# A nanobody against a MarR family protein

Target, a MarR family protein from Planctomycetota: MSTTNKQPQLIRAFLDSIVTTFQRMRNVGEQLHEDTGISPAMRLIMRVIHEMGPMTVPQIAREKPVSRQVIQKQVKSLIDKGYIEQKANPAHNTSQLLDLTDFGRSELSAMNKRESDIFENIDLVVTEEELMKTIEVIQKVEQHLGSRDWKEFVNQIGAANSQSQNT

Starting nanobody, numbered sequentially like the target: EVQLVESGGGLVQAGGSLRLSCAASGFTLGDGISTWYRQAPGKEREWVAAIISPTKLDYADSVKGRFTISRDNSKNTVYLQMNSLKPEDTAVYYCNVLRIGFGFTARMYWGQGTQVTVSS

Folding the sequences together gives this model.
């Protein structure tokens, strides 16, 4: 008997497992950093700037799948709290570069240390080889879901549904 | 742009030695986990050796005592010294780097591989 190459229920189970794992880790992070007044979304902006260096709002938007308006609000809050600052853009474009302040770097370092203390004491009951393979698989799926081919495929399905409703 | 280039493979007789190199560009190797994998014809890719941190190296049981992983930060290069080679070590050897950022930002990169053939 001929079947499809992949089982839809296995794909769905895989994606559901990712969502549940993310939610549990997000809850740990919220508990661990509760005193900072920094939301998970604001913390992600700080981490991206730290990892990639000074960035403009459009550049941050390319790294995070949220609107520029949402990022601008979060950036304003981070500036108001003293975690990030605006710098002159060497290209002299219309957008300012955003960078961590010394306070922002210190606070991010403290948050990272608290997370490292947890990770150094955790027993995930999996091997390092299993973790490396899982990261590889997740990265392949992430790249596919962010690709132009995937976006076109989803758009075609949306267009077909609109056609069936236009009578 | 991150790029990994392996070299140093070739044909060697059993009991011989080879040194594989993996030169990285586009980031600093000290910022990630460096791993060597291998894949023999008709077999699944298998883990060989890793530099997990500056103080933690790990090896597959099949190569322990014969292979040594190392890193030269001045050349941004990871090495695999392979001694006492056996025909069973014949494979394409792949360099892998997991680039680690703060929090959960990580990216995994692969080289194209280098062939090692051990003749009896």
């Amino acid at each position: 008997m001929s079947t499809t190459n992949k089982q839809p229920q296995l794909i769905r189970a895989f994606l559901d497992s990712i969502v549940t794992t993310f939610q549990r880790m997000r809850n740990v992070g919220e508990q661990l950093h509760e005193d900072t007044g920094i939301s998970p979304a604001m913390r992600l902006i700080m981490r991206v700037i730290h990892e990639m260096g000074p960035m403009t709002v459009p550049q941050i938007a390319r790294e995070k799948p949220v609107s520029r308006q949402v990022i601008q609000k979060q950036v304003k809050s981070l500036i108001d709290k003293g975690y990030i600052e605006q710098k002159a853009n060497p290209a002299h474009n219309t957008s300012q570069l955003l960078d961590l302040t010394d306070f922002g770097r210190s606070e991010l370092s403290a948050m990272n240390k608290r997370e490292s203390d947890i990770f150094e004491n955790i027993d995930l009951v999996v091997t390092e080889e299993e973790l490396m393979k899982t990261i590889e698989v997740i990265q392949k799926v992430e790249q596919h879901l962010g690709s132009r081919d995937w976006k076109e495929f989803v758009n075609q399905i949306g267009a077909a549904n609109s056609q069936s409703q236009n009578t | 742009e991150v790029q990994l280039v392996e070299s140093g493979g070739g044909l060697v007789q059993a009991g011989g030695s080879l040194r594989l190199s993996c030169a990285a560009s586009g980031f600093t190797l000290g910022d990630g986990i460096s791993t060597w994998y291998r894949q023999a014809p008709g077999k699944e890719r298998e883990w060989v050796a890793a530099i997990i941190s500056p103080t933690k190296l790990d090896y597959a049981d099949s190569v322990k005592g014969r292979f040594t992983i190392s890193r030269d930060n001045s050349k941004n290069t990871v090495y695999l010294q392979m001694n006492s080679l056996k025909p069973e070590d014949t494979a394409v050897y792949y360099c892998n780097v997991l680039r680690i950022g703060f929090g959960f930002t990580a990216r995994m990169y692969w080289g194209q591989g280098t062939q090692v053939t051990v003749s009896s």

All structures and binding outcomes here come from computed predictions, not measurements.

## Trial 1: p.Arg99Lys

This CDR3 mutation ranked lower than the starting nanobody, the first template. Binder Arg99 had no consistent target contact, yet with lysine no reliable binding mode emerged. The contacts do not explain why.

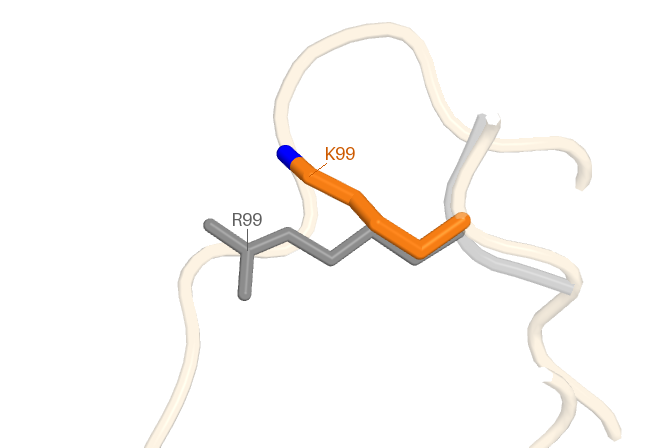
Binder p.Arg99Lys, with no target residue near enough to draw; close-ups show old side chains gray, new ones orange and target residues blue. Throughout, dashed lines are the polar contacts of just the one model drawn; only those that persist from model to model count as bonds in the text.

## Trial 2: p.Asp58Arg/p.Phe102Glu

The pair was predicted to be deleterious. In CDR2, Asp58 had sat near the like-charged target Glu128, while CDR3 Phe102 had rested against target His50 and Asn112. Arginine might have relieved the repulsion, but the variant could not be placed reliably, and neither mutation can be singled out.

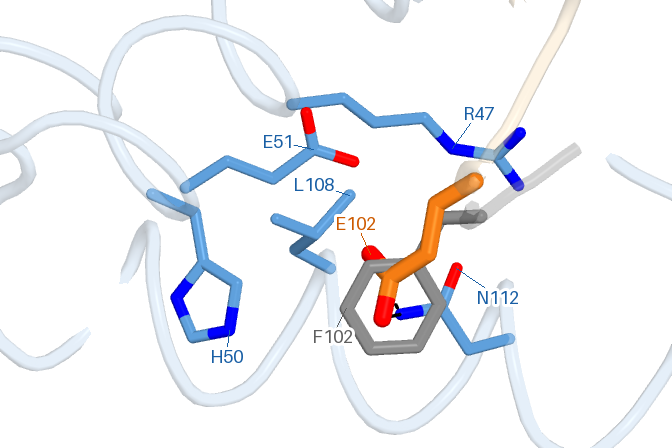
Binder p.Phe102Glu near target Arg47, His50 and Asn112.

## Trial 3: p.Gly101Arg/p.Phe102Asp

This CDR3 variant ranked higher and became the template. Arg101 lay against target Glu51, which glycine had only grazed. Asp102 traded the phenylalanine's contacts for packing and a salt bridge with target Arg47. Matching these neighboring opposite charges probably helped, though the two contributions were not separated.

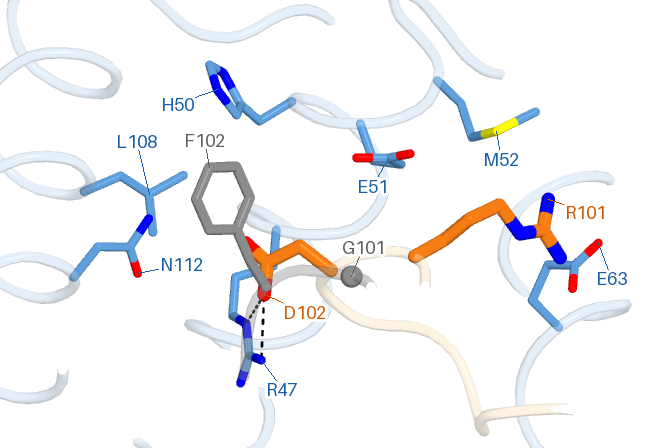
Binder p.Gly101Arg/p.Phe102Asp with target Arg47, His50, Glu51 and Glu63.

## Trial 4: p.Asp102Glu

The mutation gave a poorer predicted binder. Glutamate kept the charge but lost aspartate's salt bridge, merely brushing target Arg47, Glu51 and Asn112. The extra methylene apparently made for a looser fit.

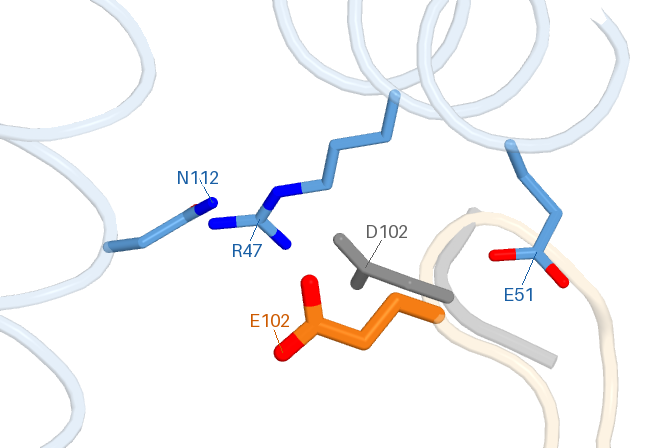
Binder p.Asp102Glu beside target Arg47, Glu51 and Asn112.

## Trial 5: p.Arg99Lys/p.Thr105Asn

Together these ranked below the template. Neither original residue had a stable target contact, and of the replacements only Asn105 reached the target, grazing Lys64. Nearby, binder Gly103 lost its backbone hydrogen bond to Lys64, and binder Phe104 came away from target Met52 and Glu63, suggesting a shifted CDR3 loop.

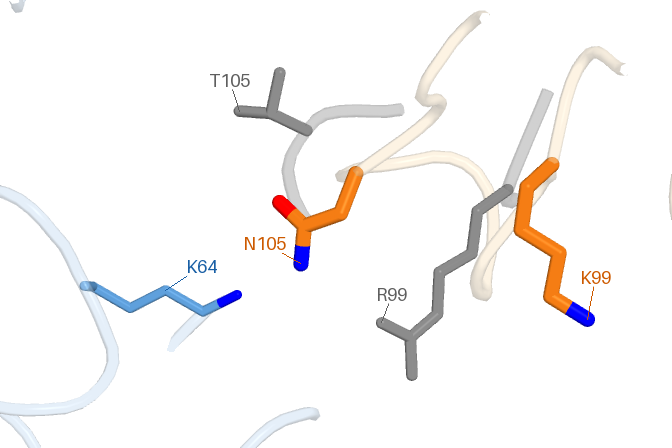
Binder p.Arg99Lys/p.Thr105Asn, with target Lys64.

## Trial 6: p.Arg99Lys/p.Phe104Leu

This combination was predicted to be beneficial and was carried forward. Lys99 remained without steady contacts. Leu104 kept the phenylalanine's packing against target Val48, Met52 and Glu63, but not Glu51. Binder Thr105 settled against target Gln139, while binder Arg107 lost its salt bridge to Glu142 and binder Met108 lost its contact with Met132 and backbone hydrogen bond to Gln139. Leucine may suit this partly hydrophobic patch better, but it was not tested alone.

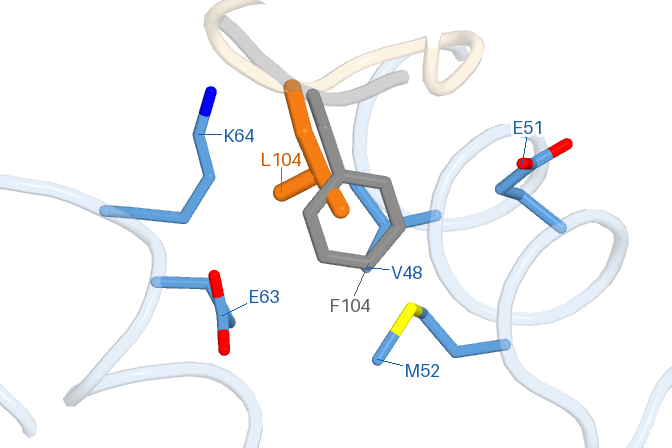
Binder p.Phe104Leu among target Val48, Glu51, Met52 and Glu63.

## Trial 7: p.Ile100Arg/p.Leu104Phe

The double mutant ranked much lower. Binder Ile100 had only skimmed target Glu51, whereas Leu104 had nestled against Val48, Met52 and Glu63. The variant had no dependable pose. Phenylalanine had been accommodated in earlier templates, which casts suspicion on Arg100 or the combination.

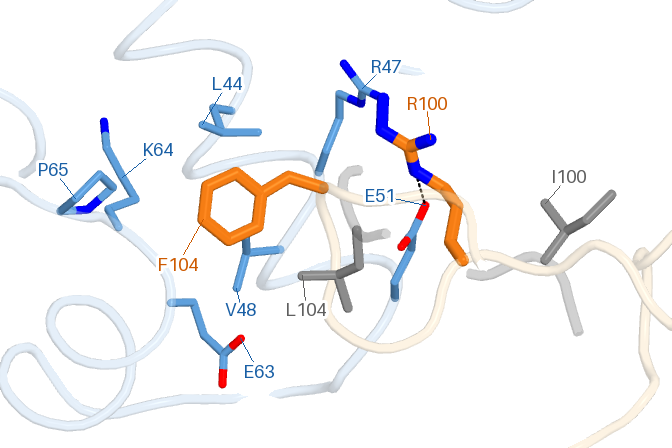
Binder p.Ile100Arg/p.Leu104Phe near target Leu44, Arg47, Val48 and Glu51.

## Trial 8: p.Asp58Phe

This mutation was predicted to be strongly deleterious. The ring replaced a like-charge encounter with packing against target Glu128. However, that glutamate lost its salt bridge to binder Lys56 and its contact with binder Ile52, and binder Thr105 left target Gln139. The bulky ring may have displaced more useful partners.

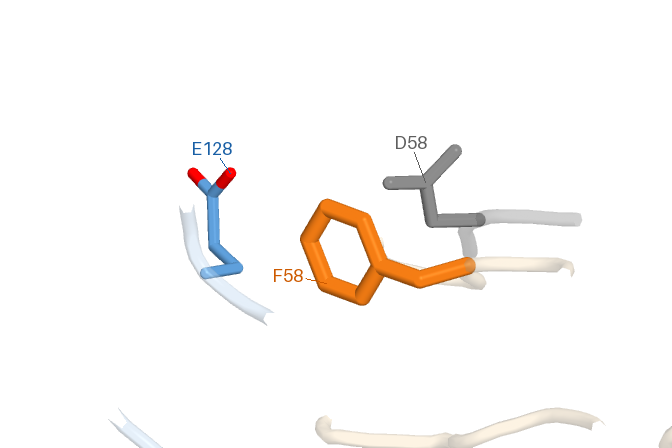
Binder p.Asp58Phe beside target Glu128.

## Trial 9: p.Thr35Val

This CDR1 mutation yielded a better predicted binder, which became the template. Valine, like threonine, made only glancing contact with target Met132, but the binder's framework Trp47 now pressed against that methionine. Exchanging a hydroxyl for a methyl plausibly improved its nonpolar surroundings without adding bulk.

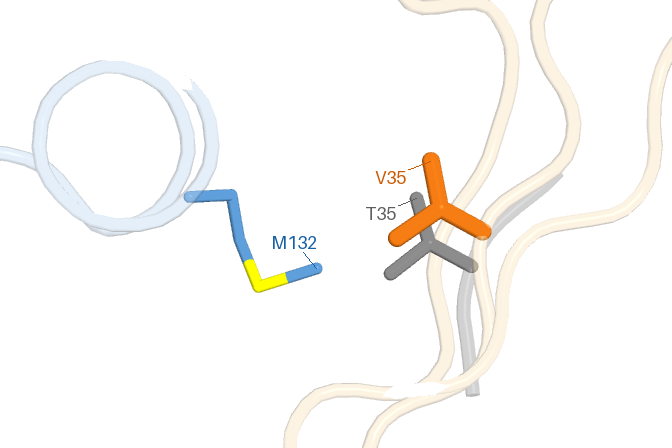
Binder p.Thr35Val beside target Met132.

## Trial 10: p.Arg101Asn/p.Thr105Ser

The pair ranked far below the template, in which Arg101 both lay against target Glu51 and formed a salt bridge with Glu63. The shorter, neutral asparagine only brushed Glu51. Ser105 gave up threonine's packing on target Gln139 and grazed Glu142. Binder Asp102 also left Glu51, and renewed contact between binder Met108 and target Met132 evidently did not compensate.

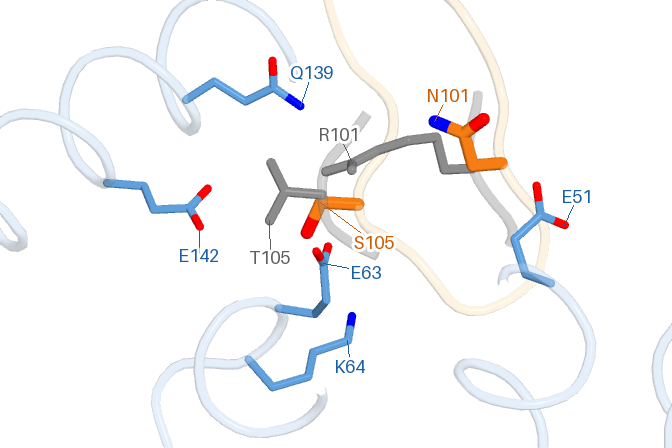
Binder p.Arg101Asn/p.Thr105Ser with target Glu51, Glu63, Gln139 and Glu142.

## Trial 11: p.Asp102Asn/p.Gly103Phe

The result was a much poorer predicted binder, with no trustworthy pose. Asparagine removed the charge that had paired with target Arg47. Phenylalanine added bulk where glycine's backbone had hydrogen-bonded to target Lys64. Either could have unsettled the loop.

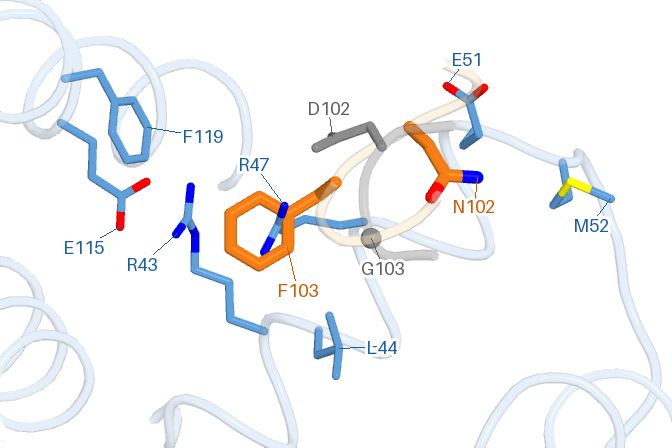
Binder p.Asp102Asn/p.Gly103Phe, overlaid on the template's pose, near target Leu44, Arg47 and Glu51.

## Trial 12: p.Arg101Leu/p.Gly103Val

These mutations were predicted to be highly deleterious, and the binding mode was uncertain. Leucine could not replace arginine's salt bridge to target Glu63, and branched valine may have restricted the backbone that had bonded to target Lys64. Their effects cannot be separated.

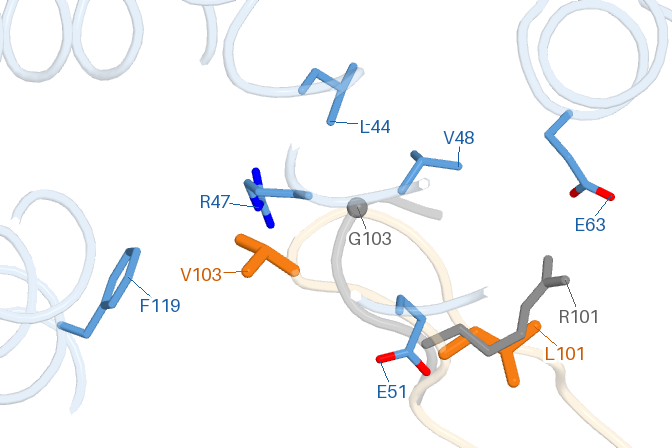
Binder p.Arg101Leu/p.Gly103Val, overlaid on the template's pose, near target Arg47, Val48, Glu51 and Glu63.

## Trial 13: p.Leu104Ile/p.Met108Gln

This CDR3 variant ranked lower. Isoleucine kept target Met52 and gained Glu51, but lost leucine's contacts with Val48 and Glu63. Polar Gln108 retained target Glu136 but not methionine's contact with Ile135. Binder Arg101 also lost its salt bridge, and binder Asp102 left Glu51. Reduced hydrophobic packing at either site may have contributed.

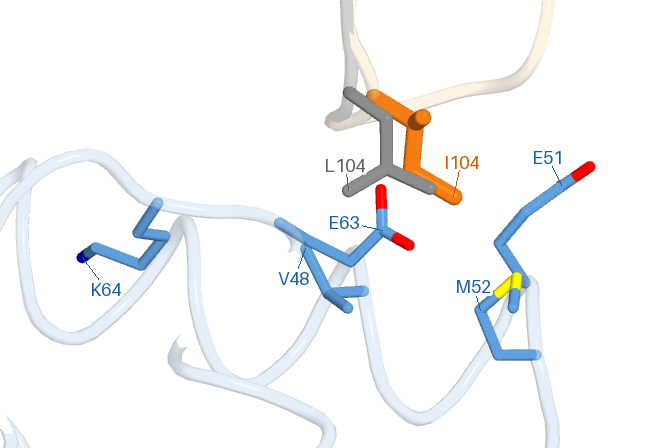
Binder p.Leu104Ile among target Val48, Glu51, Met52 and Glu63.

## Trial 14: p.Leu98Ile

This CDR3 mutation produced a far poorer predicted binder. Leucine had spanned target Met132 and Ile135, whereas isoleucine reached only Met132. Binder Ile33, Thr105 and Trp110 lost their respective contacts with target Met132, Gln139 and Glu136. Branching closer to the backbone seemingly disturbed the fit along this helix.

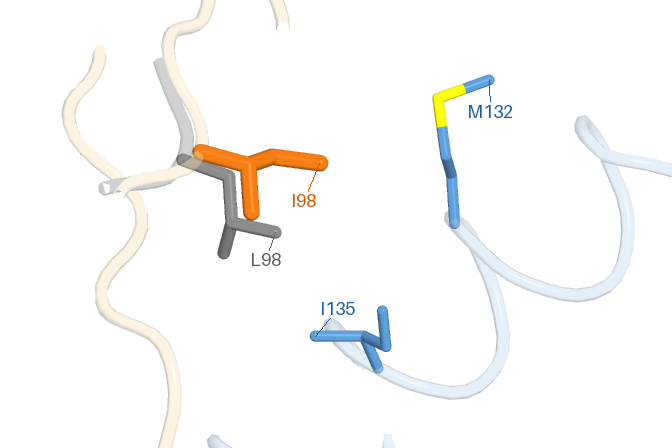
Binder p.Leu98Ile with target Met132 and Ile135.

## Trial 15: p.Arg101Gly/p.Thr105Ser

The combination ranked much lower. Glycine gave up the salt bridge to target Glu63 and scarcely reached Glu51, while serine exchanged packing on target Gln139 for fleeting contacts with Lys64 and Glu142. Glu51 gained binder Leu104 as a partner but lost binder Asp102. Because trial 10 also included Ser105, neither trial isolated the arginine's contribution.

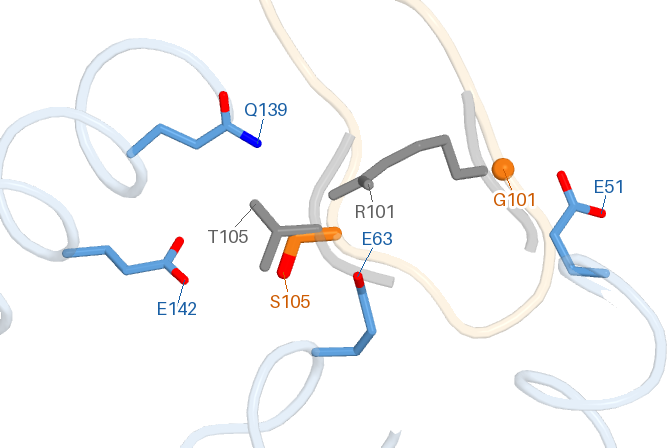
Binder p.Arg101Gly/p.Thr105Ser with target Glu51, Glu63, Gln139 and Glu142.

## Trial 16: p.Asp102Glu

On the current template, this mutation was predicted to be deleterious. Glutamate retained the salt bridge to target Arg47 this time, but lost aspartate's packing against Arg47 and Glu51. Taken with trial 4, this suggests that length mattered even when the charges paired.

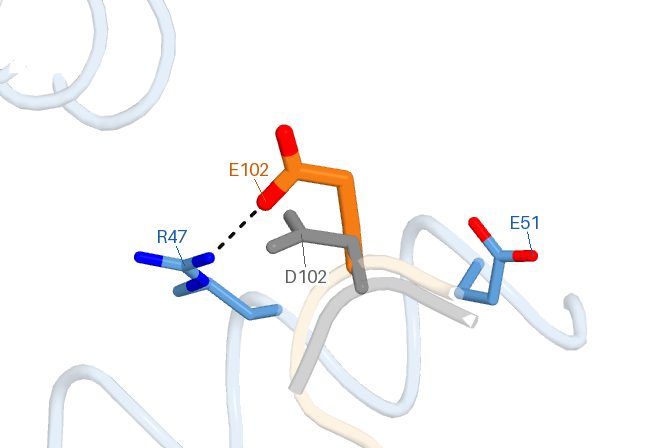
Binder p.Asp102Glu beside target Arg47 and Glu51.

## Trial 17: p.Ile33Arg/p.Ala106Ser

The variant ranked far lower. In CDR1, Arg33 exchanged isoleucine's contact with target Met132 for a salt bridge to Glu128. In CDR3, Ser106 lost alanine's backbone hydrogen bond to target Gln139. Binder Tyr37, Leu104 and Arg107 gained contacts, but framework Arg45 lost its salt bridge to target Glu136 and framework Trp47 left target Glu129. New charge pairs apparently could not offset this rearrangement.

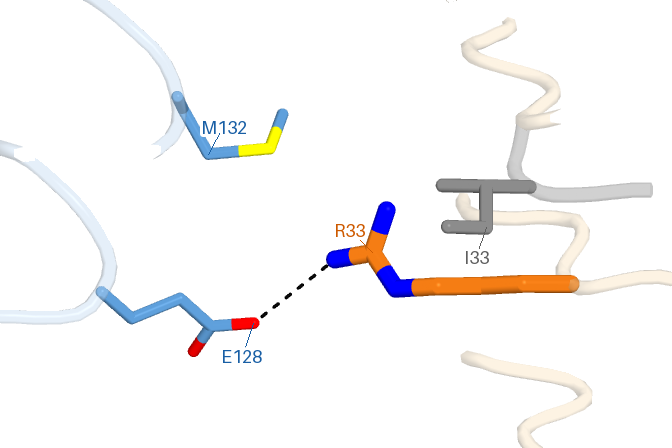
Binder p.Ile33Arg with target Glu128 and Met132.

## What the predictions favor

The best design came from trial 9 and carried p.Thr35Val/p.Arg99Lys/p.Gly101Arg/p.Phe102Asp/p.Phe104Leu. It ranked far above the starting nanobody, with a confidently predicted interface.

Final sequence: EVQLVESGGGLVQAGGSLRLSCAASGFTLGDGISVWYRQAPGKEREWVAAIISPTKLDYADSVKGRFTISRDNSKNTVYLQMNSLKPEDTAVYYCNVLKIRDGLTARMYWGQGTQVTVSS

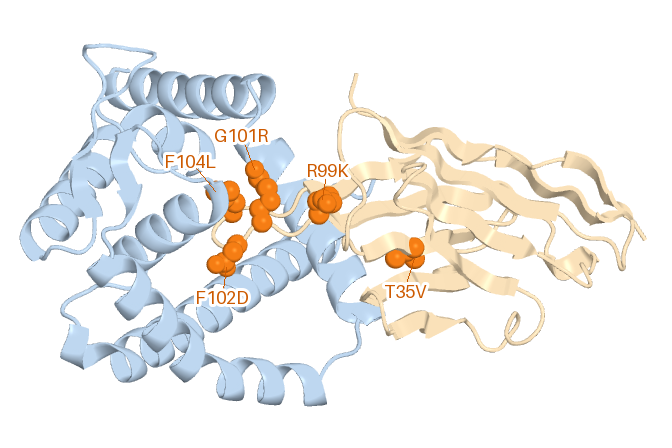
The final complex, with the target pale blue, the binder pale orange and the mutated side chains as orange spheres.

Around target Arg47, Glu51 and Glu63, the predictions favor a long positive side chain at binder position 101 and a short acidic one at 102. Beside them, they favor Gly103, whose backbone bonds to target Lys64, and Leu104 against target Val48 and Met52, although neither was varied alone.

Along the target helix from Glu128 to Gln139, they favor nonpolar binder residues around Met132 and Ile135: Ile33, Val35, Trp47, Leu98 and Met108. These are flanked by salt bridges from binder Lys56 to Glu128 and binder Arg45 to Glu136, while binder Thr105 and the Ala106 backbone hold Gln139.

The clearest things to avoid in the binder are isoleucine at 98, glutamate at 102 and phenylalanine at 58. Paired mutations also argue against removing the charge at 101 or adding bulk at 103. In these models, preserving charge or hydrophobicity was not enough when a side chain's shape changed.